Side-chain choices in a minibinder against a DUF3168 domain-containing protein

A binding site made largely of β-strands poses a mixed chemical problem: backbone groups need hydrogen-bond partners, nonpolar side chains need cover, and charged groups need compensation for any water they lose. The site on this target, a DUF3168 domain-containing protein from Acetobacteraceae, presented all three to a 64-residue minibinder. Every structure and binding effect described here was computed, not measured.

The target sequence was: MRRNLMVLTLLAALPAEAVANTAFCGALRQVVAAAESRFDSLPLARHAIPGSLEERRGVMQSASGQPHGVLYAVMFRHDARQQPNPVRERFAALQREIGQCLTEASTLGVTEGQGGALARWQTPYAVVGLRRADGGQELADSQIELSVASRW

The starting binder sequence was: DNDDYLFIYVDPADNPATVPLFGRTVKSIKPESKDITVTQKGDTLDISFTDNDPLPPKIIVEFA

Modelled complex:
Amino acid sequence: MRRNLMVLTLLAALPAEAVANTAFCGALRQVVAAAESRFDSLPLARHAIPGSLEERRGVMQSASGQPHGVLYAVMFRHDARQQPNPVRERFAALQREIGQCLTEASTLGVTEGQGGALARWQTPYAVVGLRRADGGQELADSQIELSVASRW
Amino acid sequence: DNDDYLFIYVDPADNPATVPLFGRTVKSIKPESKDITVTQKGDTLDISFTDNDPLPPKIIVEFA
Repeated sequence: MRRNLMVLTLLAALPAEAVANTAFCGALRQVVAAAESRFDSLPLARHAIPGSLEERRGVMQSASGQPHGVLYAVMFRHDARQQPNPVRERFAALQREIGQCLTEASTLGVTEGQGGALARWQTPYAVVGLRRADGGQELADSQIELSVASRW
Repeated sequence: DNDDYLFIYVDPADNPATVPLFGRTVKSIKPESKDITVTQKGDTLDISFTDNDPLPPKIIVEFA
């Protein structure tokens, strides 16, 4: 029991450099850096982000009408009808990992909604978004989506 | 292939919104929920929703 508390303390206190050395963090930094070229510099691999279930590249548009390149990745999917549903715990863990990875990014905060949340970070070339969709009682999956959008 | 999708997130403050398509041909439009109305008018999409949720709704457009 005492030895497990020591291990738990180490896990709970993982330093930022340990997160920076993960394959996820290395890939995320590569994708963020590639936003300058609208991701043209990324390899043609189907998955640029380790652990993504699905990746798409495209454009993102606001009402202003200016298109921005985007890499969109589903990081987690779970049948919202099936309990337990760990989507909130997975979101918090990914949010923490991204924040520790992108140490030079400015957080744009977290927008909480009735059925999800959106955390965002701004870098010189990109806005990184992590979106939690809780899903519905009837049919929709719970999802966590990572987006990296070019700033221009 | 990388330009086959358009991801639209509408800030609630910008509702209703108009988004240009820049001459591209729409294959499908998938709003995140049934509370989002998307209407194509020529080279634009008109988007509206009634939800007061602060999370921006998502619409995914696939081009032909």

In the starting model, the binder's first strand paired with a target strand through backbone hydrogen bonds to target Val59 and Gln61. A binder loop, Asp53 to Pro56, lay against the target stretch from Thr111 to Leu118, while binder Glu32 and Lys58 formed salt bridges with target Arg131 and Glu145, respectively. A script chose the mutations, all in the binder. Each design was built on and compared with the baseline, meaning the best design up to that point.

The first design combined p.Phe7Val with p.Glu32Trp and was inferior by the score. Binder Phe7, in the first strand, had rested against target Arg56, Val70 and Tyr72, and loop residue Glu32 had paired with target Arg131. The variant could not be placed reliably on the target. Losing either the aromatic surface or the charge could have been responsible, and the pair was discarded.

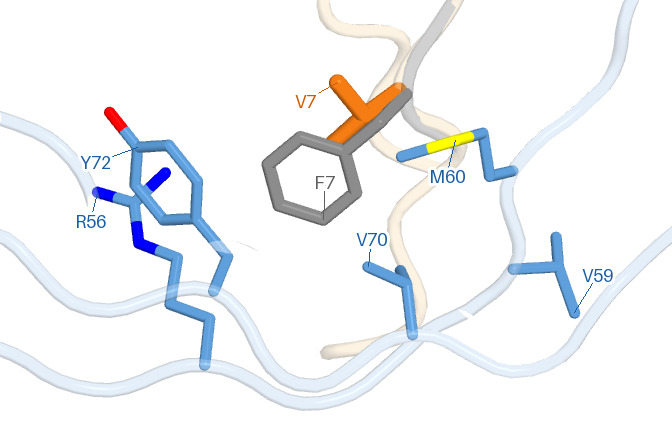
The p.Phe7Val variant is laid onto the earlier pose near target Arg56, Val70 and Tyr72, with the old side chain gray, the new one orange and target residues blue. Only one of the repeated predictions is pictured each time, with dashes for its possible hydrogen bonds; the discussion ignores those that don't recur across predictions.

On its own, p.Tyr5His was predicted to be deleterious. Binder Tyr5, also in the first strand, had leaned on target Arg56 while its backbone bonded to target Val59. With histidine, no dependable binding arrangement emerged. The smaller, more polar ring may have covered the arginine less well, and tyrosine stayed.

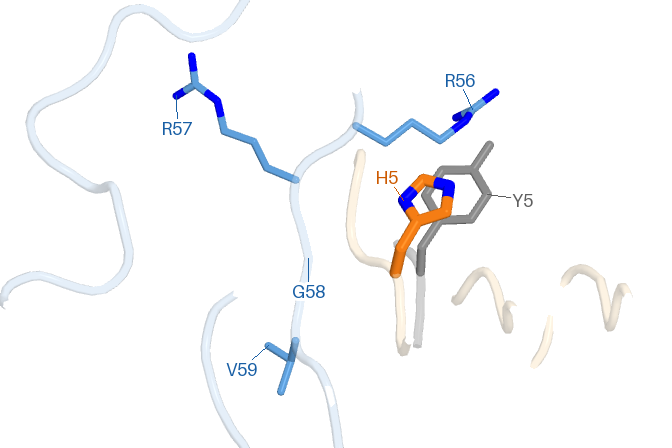
The p.Tyr5His site is shown with target Arg56 through Val59.

In the second strand, p.Val19Ile came out neutral by the score. Valine had contacted target Gln61, whereas isoleucine contacted target Ala63. The extra carbon apparently traded one modest contact for another, and the baseline stood.

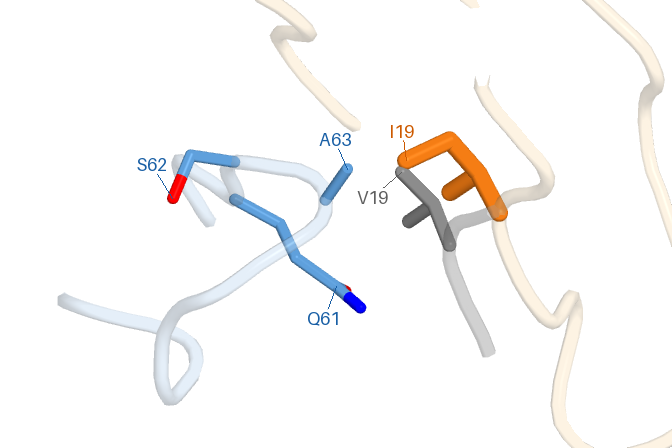
The p.Val19Ile site appears beside target Gln61, Ser62 and Ala63.

The mutation p.Ile60Thr was predicted to be neutral. Neither residue at this sixth-strand position engaged the target consistently, which probably explains why a smaller, more polar side chain made little difference. It was not kept.

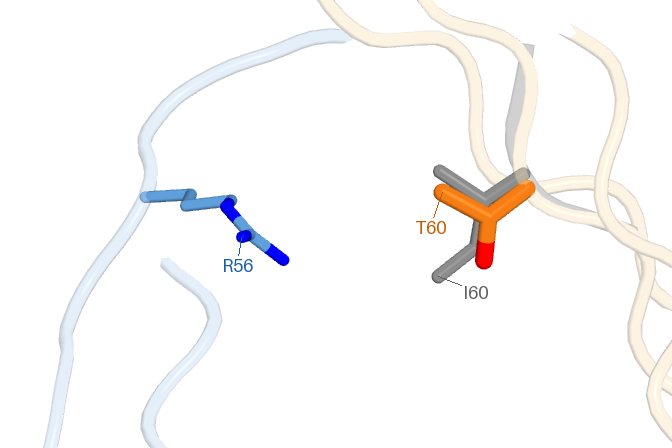
The p.Ile60Thr site is drawn with target Arg56.

Pairing p.Thr18Phe with p.Leu55Gln gave a design far inferior by the score. Binder Thr18, in the second strand, had only grazed target Ala63, but loop residue Leu55 had nestled among target Thr111, Gly113, Gly116, Ala117 and Leu118. The variant had no trustworthy placement and was dropped. A polar amide on that largely nonpolar patch was a plausible cause, although the new phenylalanine could also have contributed.

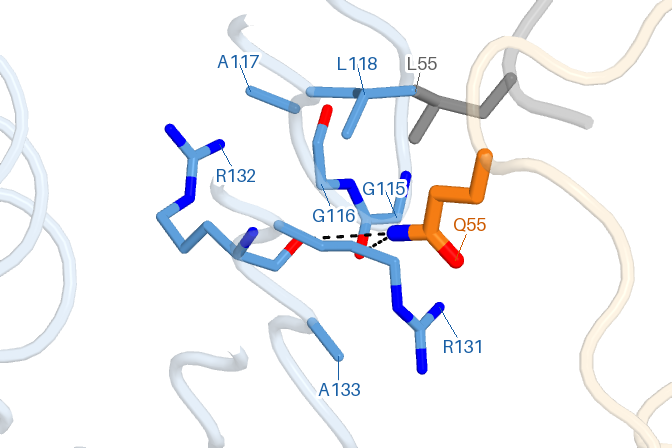
The p.Leu55Gln site is shown with target Gly116, Ala117, Leu118 and Arg131.

With p.Arg24Gln, the predicted effect was neutral. This loop arginine had brushed target Val59 and Gln61, and glutamine made no lasting contact. Such glancing interactions seemed to be worth little, and the baseline was unchanged.

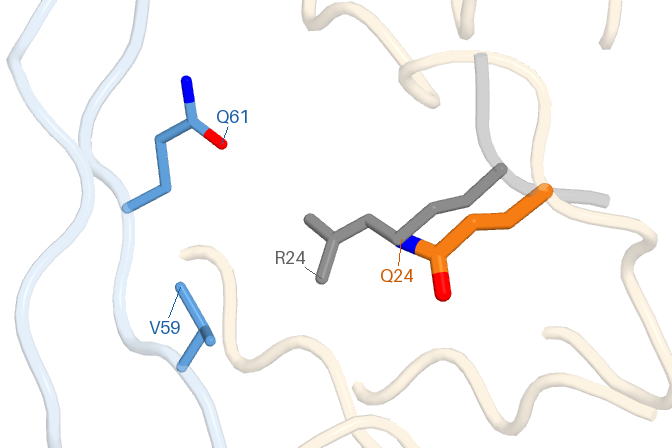
The p.Arg24Gln site appears with target Val59 and Gln61.

The design carrying p.Ile8Leu was level with the baseline by the score. In the first strand, leucine settled against target Gln61, which isoleucine had only skimmed. Moving the side chain's branch point thus gave a fuller contact without an evident advantage, and isoleucine remained.

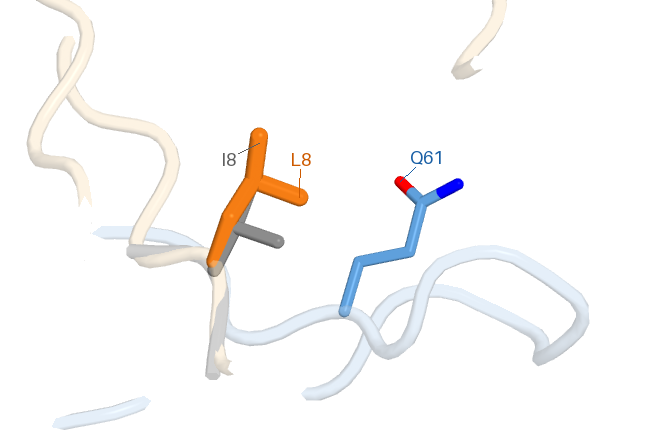
The p.Ile8Leu site is drawn beside target Gln61.

Next, p.Tyr5Leu was predicted to be neutral and was not adopted. Leucine preserved both the contact with target Arg56 and the backbone hydrogen bond to target Val59. Set beside the histidine result, this suggested that binder position 5 needed enough nonpolar surface to lie along the arginine, and that an aromatic ring was neither necessary nor sufficient.

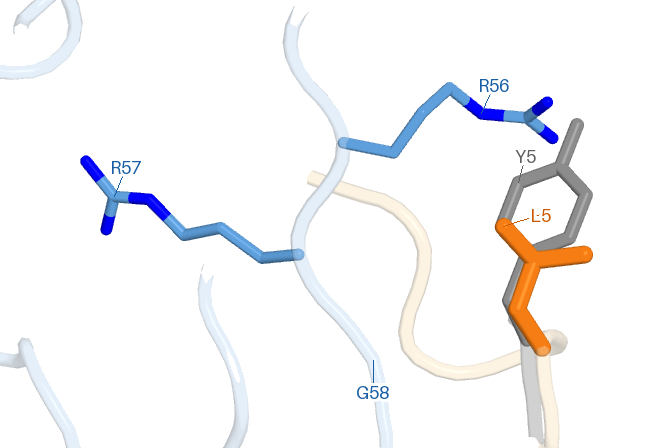
The p.Tyr5Leu site is shown with target Arg56, Arg57 and Gly58.

The single mutation p.Leu55Asp was predicted to be strongly deleterious. Leucine had covered the patch around target Ala117 and Leu118, and with aspartate the complex could not be modelled with confidence. Stripping water from a carboxylate is costly, and this patch probably offered little in return. The rejected design showed that position 55 alone could cause a large predicted loss, adding to the suspicion about the earlier glutamine.

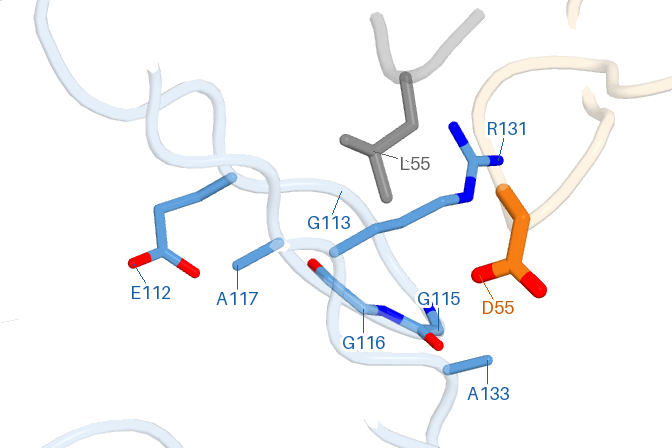
The p.Leu55Asp variant is laid onto the earlier pose near target Gly113, Gly116, Ala117 and Arg131.

Together, p.Leu6Met and p.Phe7Trp were neutral by the score. In the first strand, methionine kept leucine's contact with target Gln61 but lost target Val59. Tryptophan retained phenylalanine's contacts and backbone bonds and also reached target Gly58, while binder Leu55 lost touch with target Thr111. Position 7 appeared to have room for a larger ring, though gains and losses may have cancelled. Neither mutation was retained.

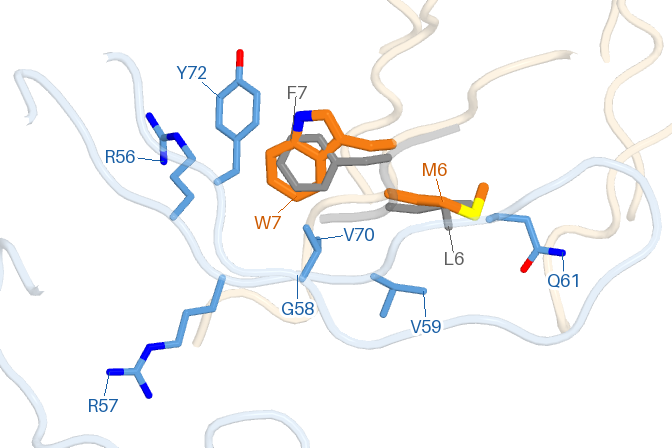
The p.Phe7Trp and p.Leu6Met sites appear with target Arg56, Gly58, Val59, Gln61, Val70 and Tyr72.

Introducing p.Leu55Val made the design superior by the score. Valine touched a smaller part of the patch than leucine had, keeping target Thr111 and Ala117, and elsewhere the backbone of binder Lys34 gained a hydrogen bond to target Glu138. A compact, β-branched side chain may have seated the loop better while staying nonpolar, unlike glutamine or aspartate. This design became the baseline.

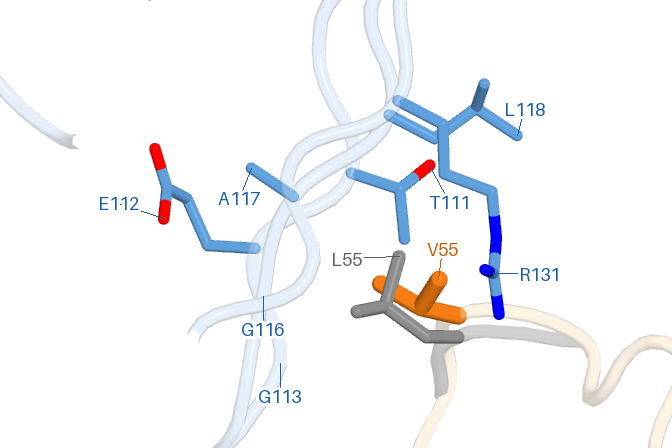
The p.Leu55Val site is shown with target Thr111, Gly113, Ala117 and Leu118.

The combination of p.Glu32Tyr and p.Asp35His was predicted to be deleterious. Both loop acids had sat near negative charges, binder Glu32 near target Glu145 and binder Asp35 near target Glu138. Removing them, however, also removed the salt bridge from Glu32 to target Arg131. The tyrosine merely brushed target Leu139, and the histidine found no regular partner. The lost bridge may have outweighed any relief from repulsion, but neither mutation was tested alone, and both were set aside.

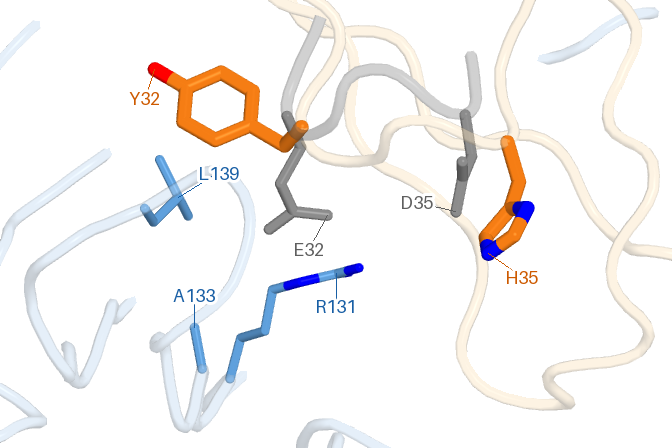
The p.Glu32Tyr and p.Asp35His sites are drawn with target Arg131, Ala133 and Leu139.

In the sixth strand, p.Pro57Lys was predicted to be beneficial. Lysine, like proline, made only marginal contact with target Arg131, so its own contacts did not explain the gain. Neighbouring binder Pro56 now rested on target Leu118, while the bond from binder Lys34 to target Glu138 disappeared. Releasing proline's backbone constraint may have let the adjoining loop adjust. Lys57 joined Val55 in the baseline.

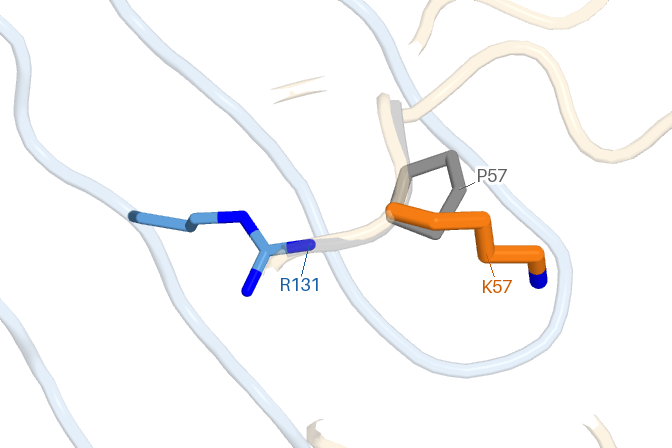
The p.Pro57Lys site appears beside target Arg131.

A design with p.Asn2Tyr and p.Val10Ile proved superior by the score. Near the binder's amino terminus, asparagine had only skimmed target Arg57 and Gly58, whereas tyrosine lay against Arg57 and formed a backbone hydrogen bond with Gly58. In the first strand, isoleucine reached target Ala63, where valine had lacked a persistent contact. The pair seemed to secure both ends of the strand pairing, though their shares could not be separated. Both were carried forward.

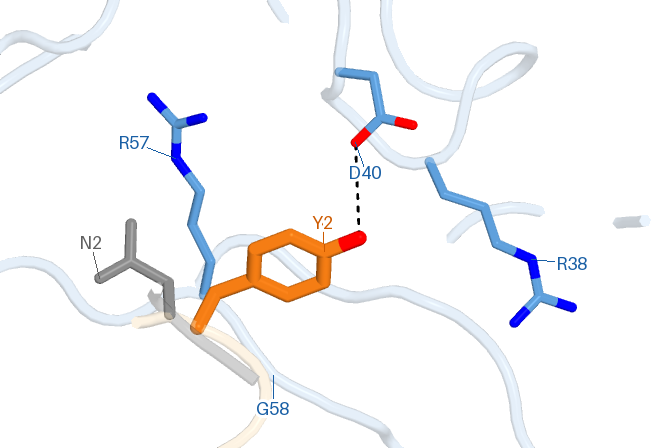
The p.Asn2Tyr site is shown with target Arg38, Asp40, Arg57 and Gly58.

When p.Ile10Ala accompanied p.Ala17Arg, the result was inferior by the score. Alanine at position 10 no longer reached target Ala63. In the second strand, arginine exchanged Ala17's contact with that same target residue for hydrogen bonds to the backbone of target Gln61 and Ser62. Binder Tyr9 also lost its backbone bond to target Gln61, and binder Phe22 left target Pro67. The new polar bonds apparently did not repay these losses, and the baseline held.

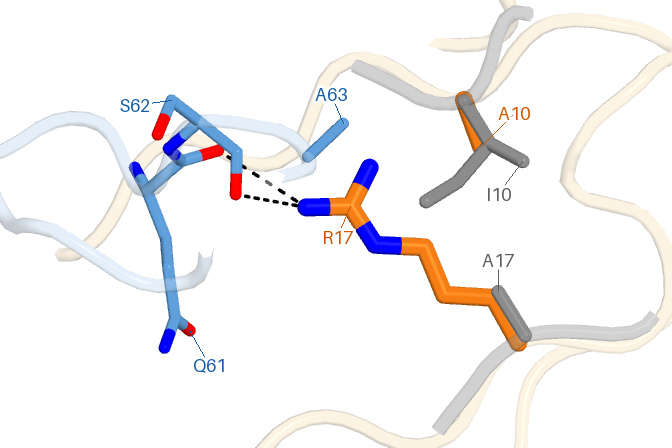
The p.Ala17Arg and p.Ile10Ala sites appear with target Gln61, Ser62 and Ala63.

For p.Tyr9Val with p.Ala17Trp, the predicted effect was deleterious. In the first strand, valine kept tyrosine's contact with target Met60 and backbone bond to target Gln61, while tryptophan spread beyond target Ala63 onto Gln61 and Ser62. Binder Phe7 and Lys58 gained packing against target Met60 and Tyr72, respectively, but binder Ile10, Val19 and Phe22 lost their respective contacts with target Ala63, Gln61 and Pro67. Bulk at position 17 may have displaced its neighbours here and in the preceding design, although each carried a second mutation. The pair was discarded.

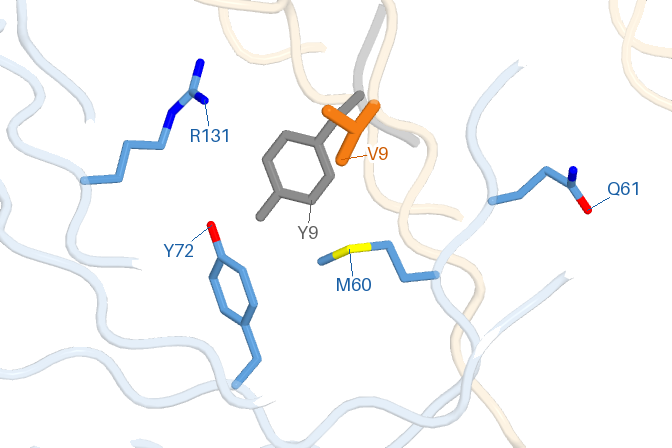
The p.Tyr9Val site is drawn with target Met60, Gln61, Tyr72 and Arg131.

The charge reversal p.Lys58Asp was far inferior by the score. From the sixth strand, lysine had hydrogen-bonded to target Tyr72 and formed a salt bridge with target Glu145, despite the nearby positive charge of target Arg131. Aspartate bridged to Arg131 instead, but gave up both original bonds and faced the negative Glu145. Binder Phe7 also gained target Met60, while binder Ile10 lost target Ala63. The two salt bridges were apparently not interchangeable in these surroundings, and lysine stayed.

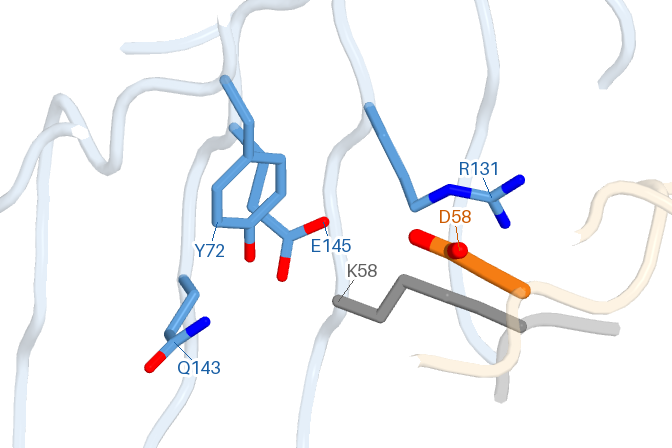
The p.Lys58Asp site is shown with target Tyr72, Arg131, Gln143 and Glu145.

In the fourth strand, p.Thr39Val was predicted to be neutral. Neither of these similarly shaped residues engaged the target consistently. A contact between binder Lys34 and target Glu138 disappeared at no evident cost, and the mutation was not kept.

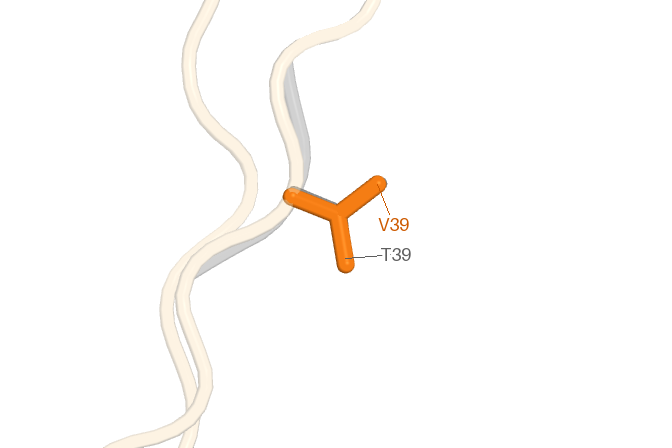
The p.Thr39Val site is shown with no target residue close enough to draw.

The best design overall carried p.Asn2Tyr, p.Val10Ile, p.Leu55Val and p.Pro57Lys. It was far superior to the start by the score, and its interface was predicted with confidence.

Its sequence was: DYDDYLFIYIDPADNPATVPLFGRTVKSIKPESKDITVTQKGDTLDISFTDNDPVPKKIIVEFA

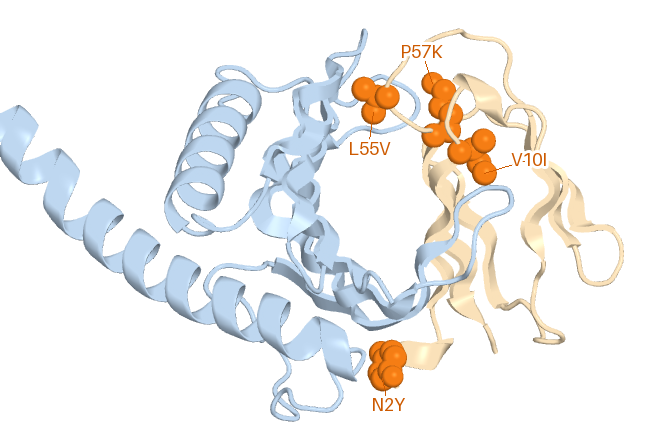
The whole final complex is shown with the target pale blue, the binder pale orange and the side chains that differ from the start as orange spheres.

The predictions favored a binder that paired its backbone with target Gly58, Val59 and Gln61 through binder positions 2, 5, 7 and 9, and covered the adjacent surface with substantial side chains. Tyrosine or leucine suited position 5, and phenylalanine or tryptophan fitted position 7. Tyr2 and Ile10 were favored as a pair. Elsewhere, the models preferred a compact nonpolar residue at binder position 55 against target Thr111 and Ala117, lysine over proline at 57, and lysine at 58 to meet target Tyr72 and Glu145. An acid at binder position 32, facing target Arg131, was probably useful too.

The predictions argued most clearly against aspartate at binder position 55 or 58, and also against histidine at 5. With less certainty, because the mutations came in pairs, they disfavored glutamine at 55, smaller side chains at 7, 9 and 10, bulky ones at 17, and aromatic replacements for the acid at 32.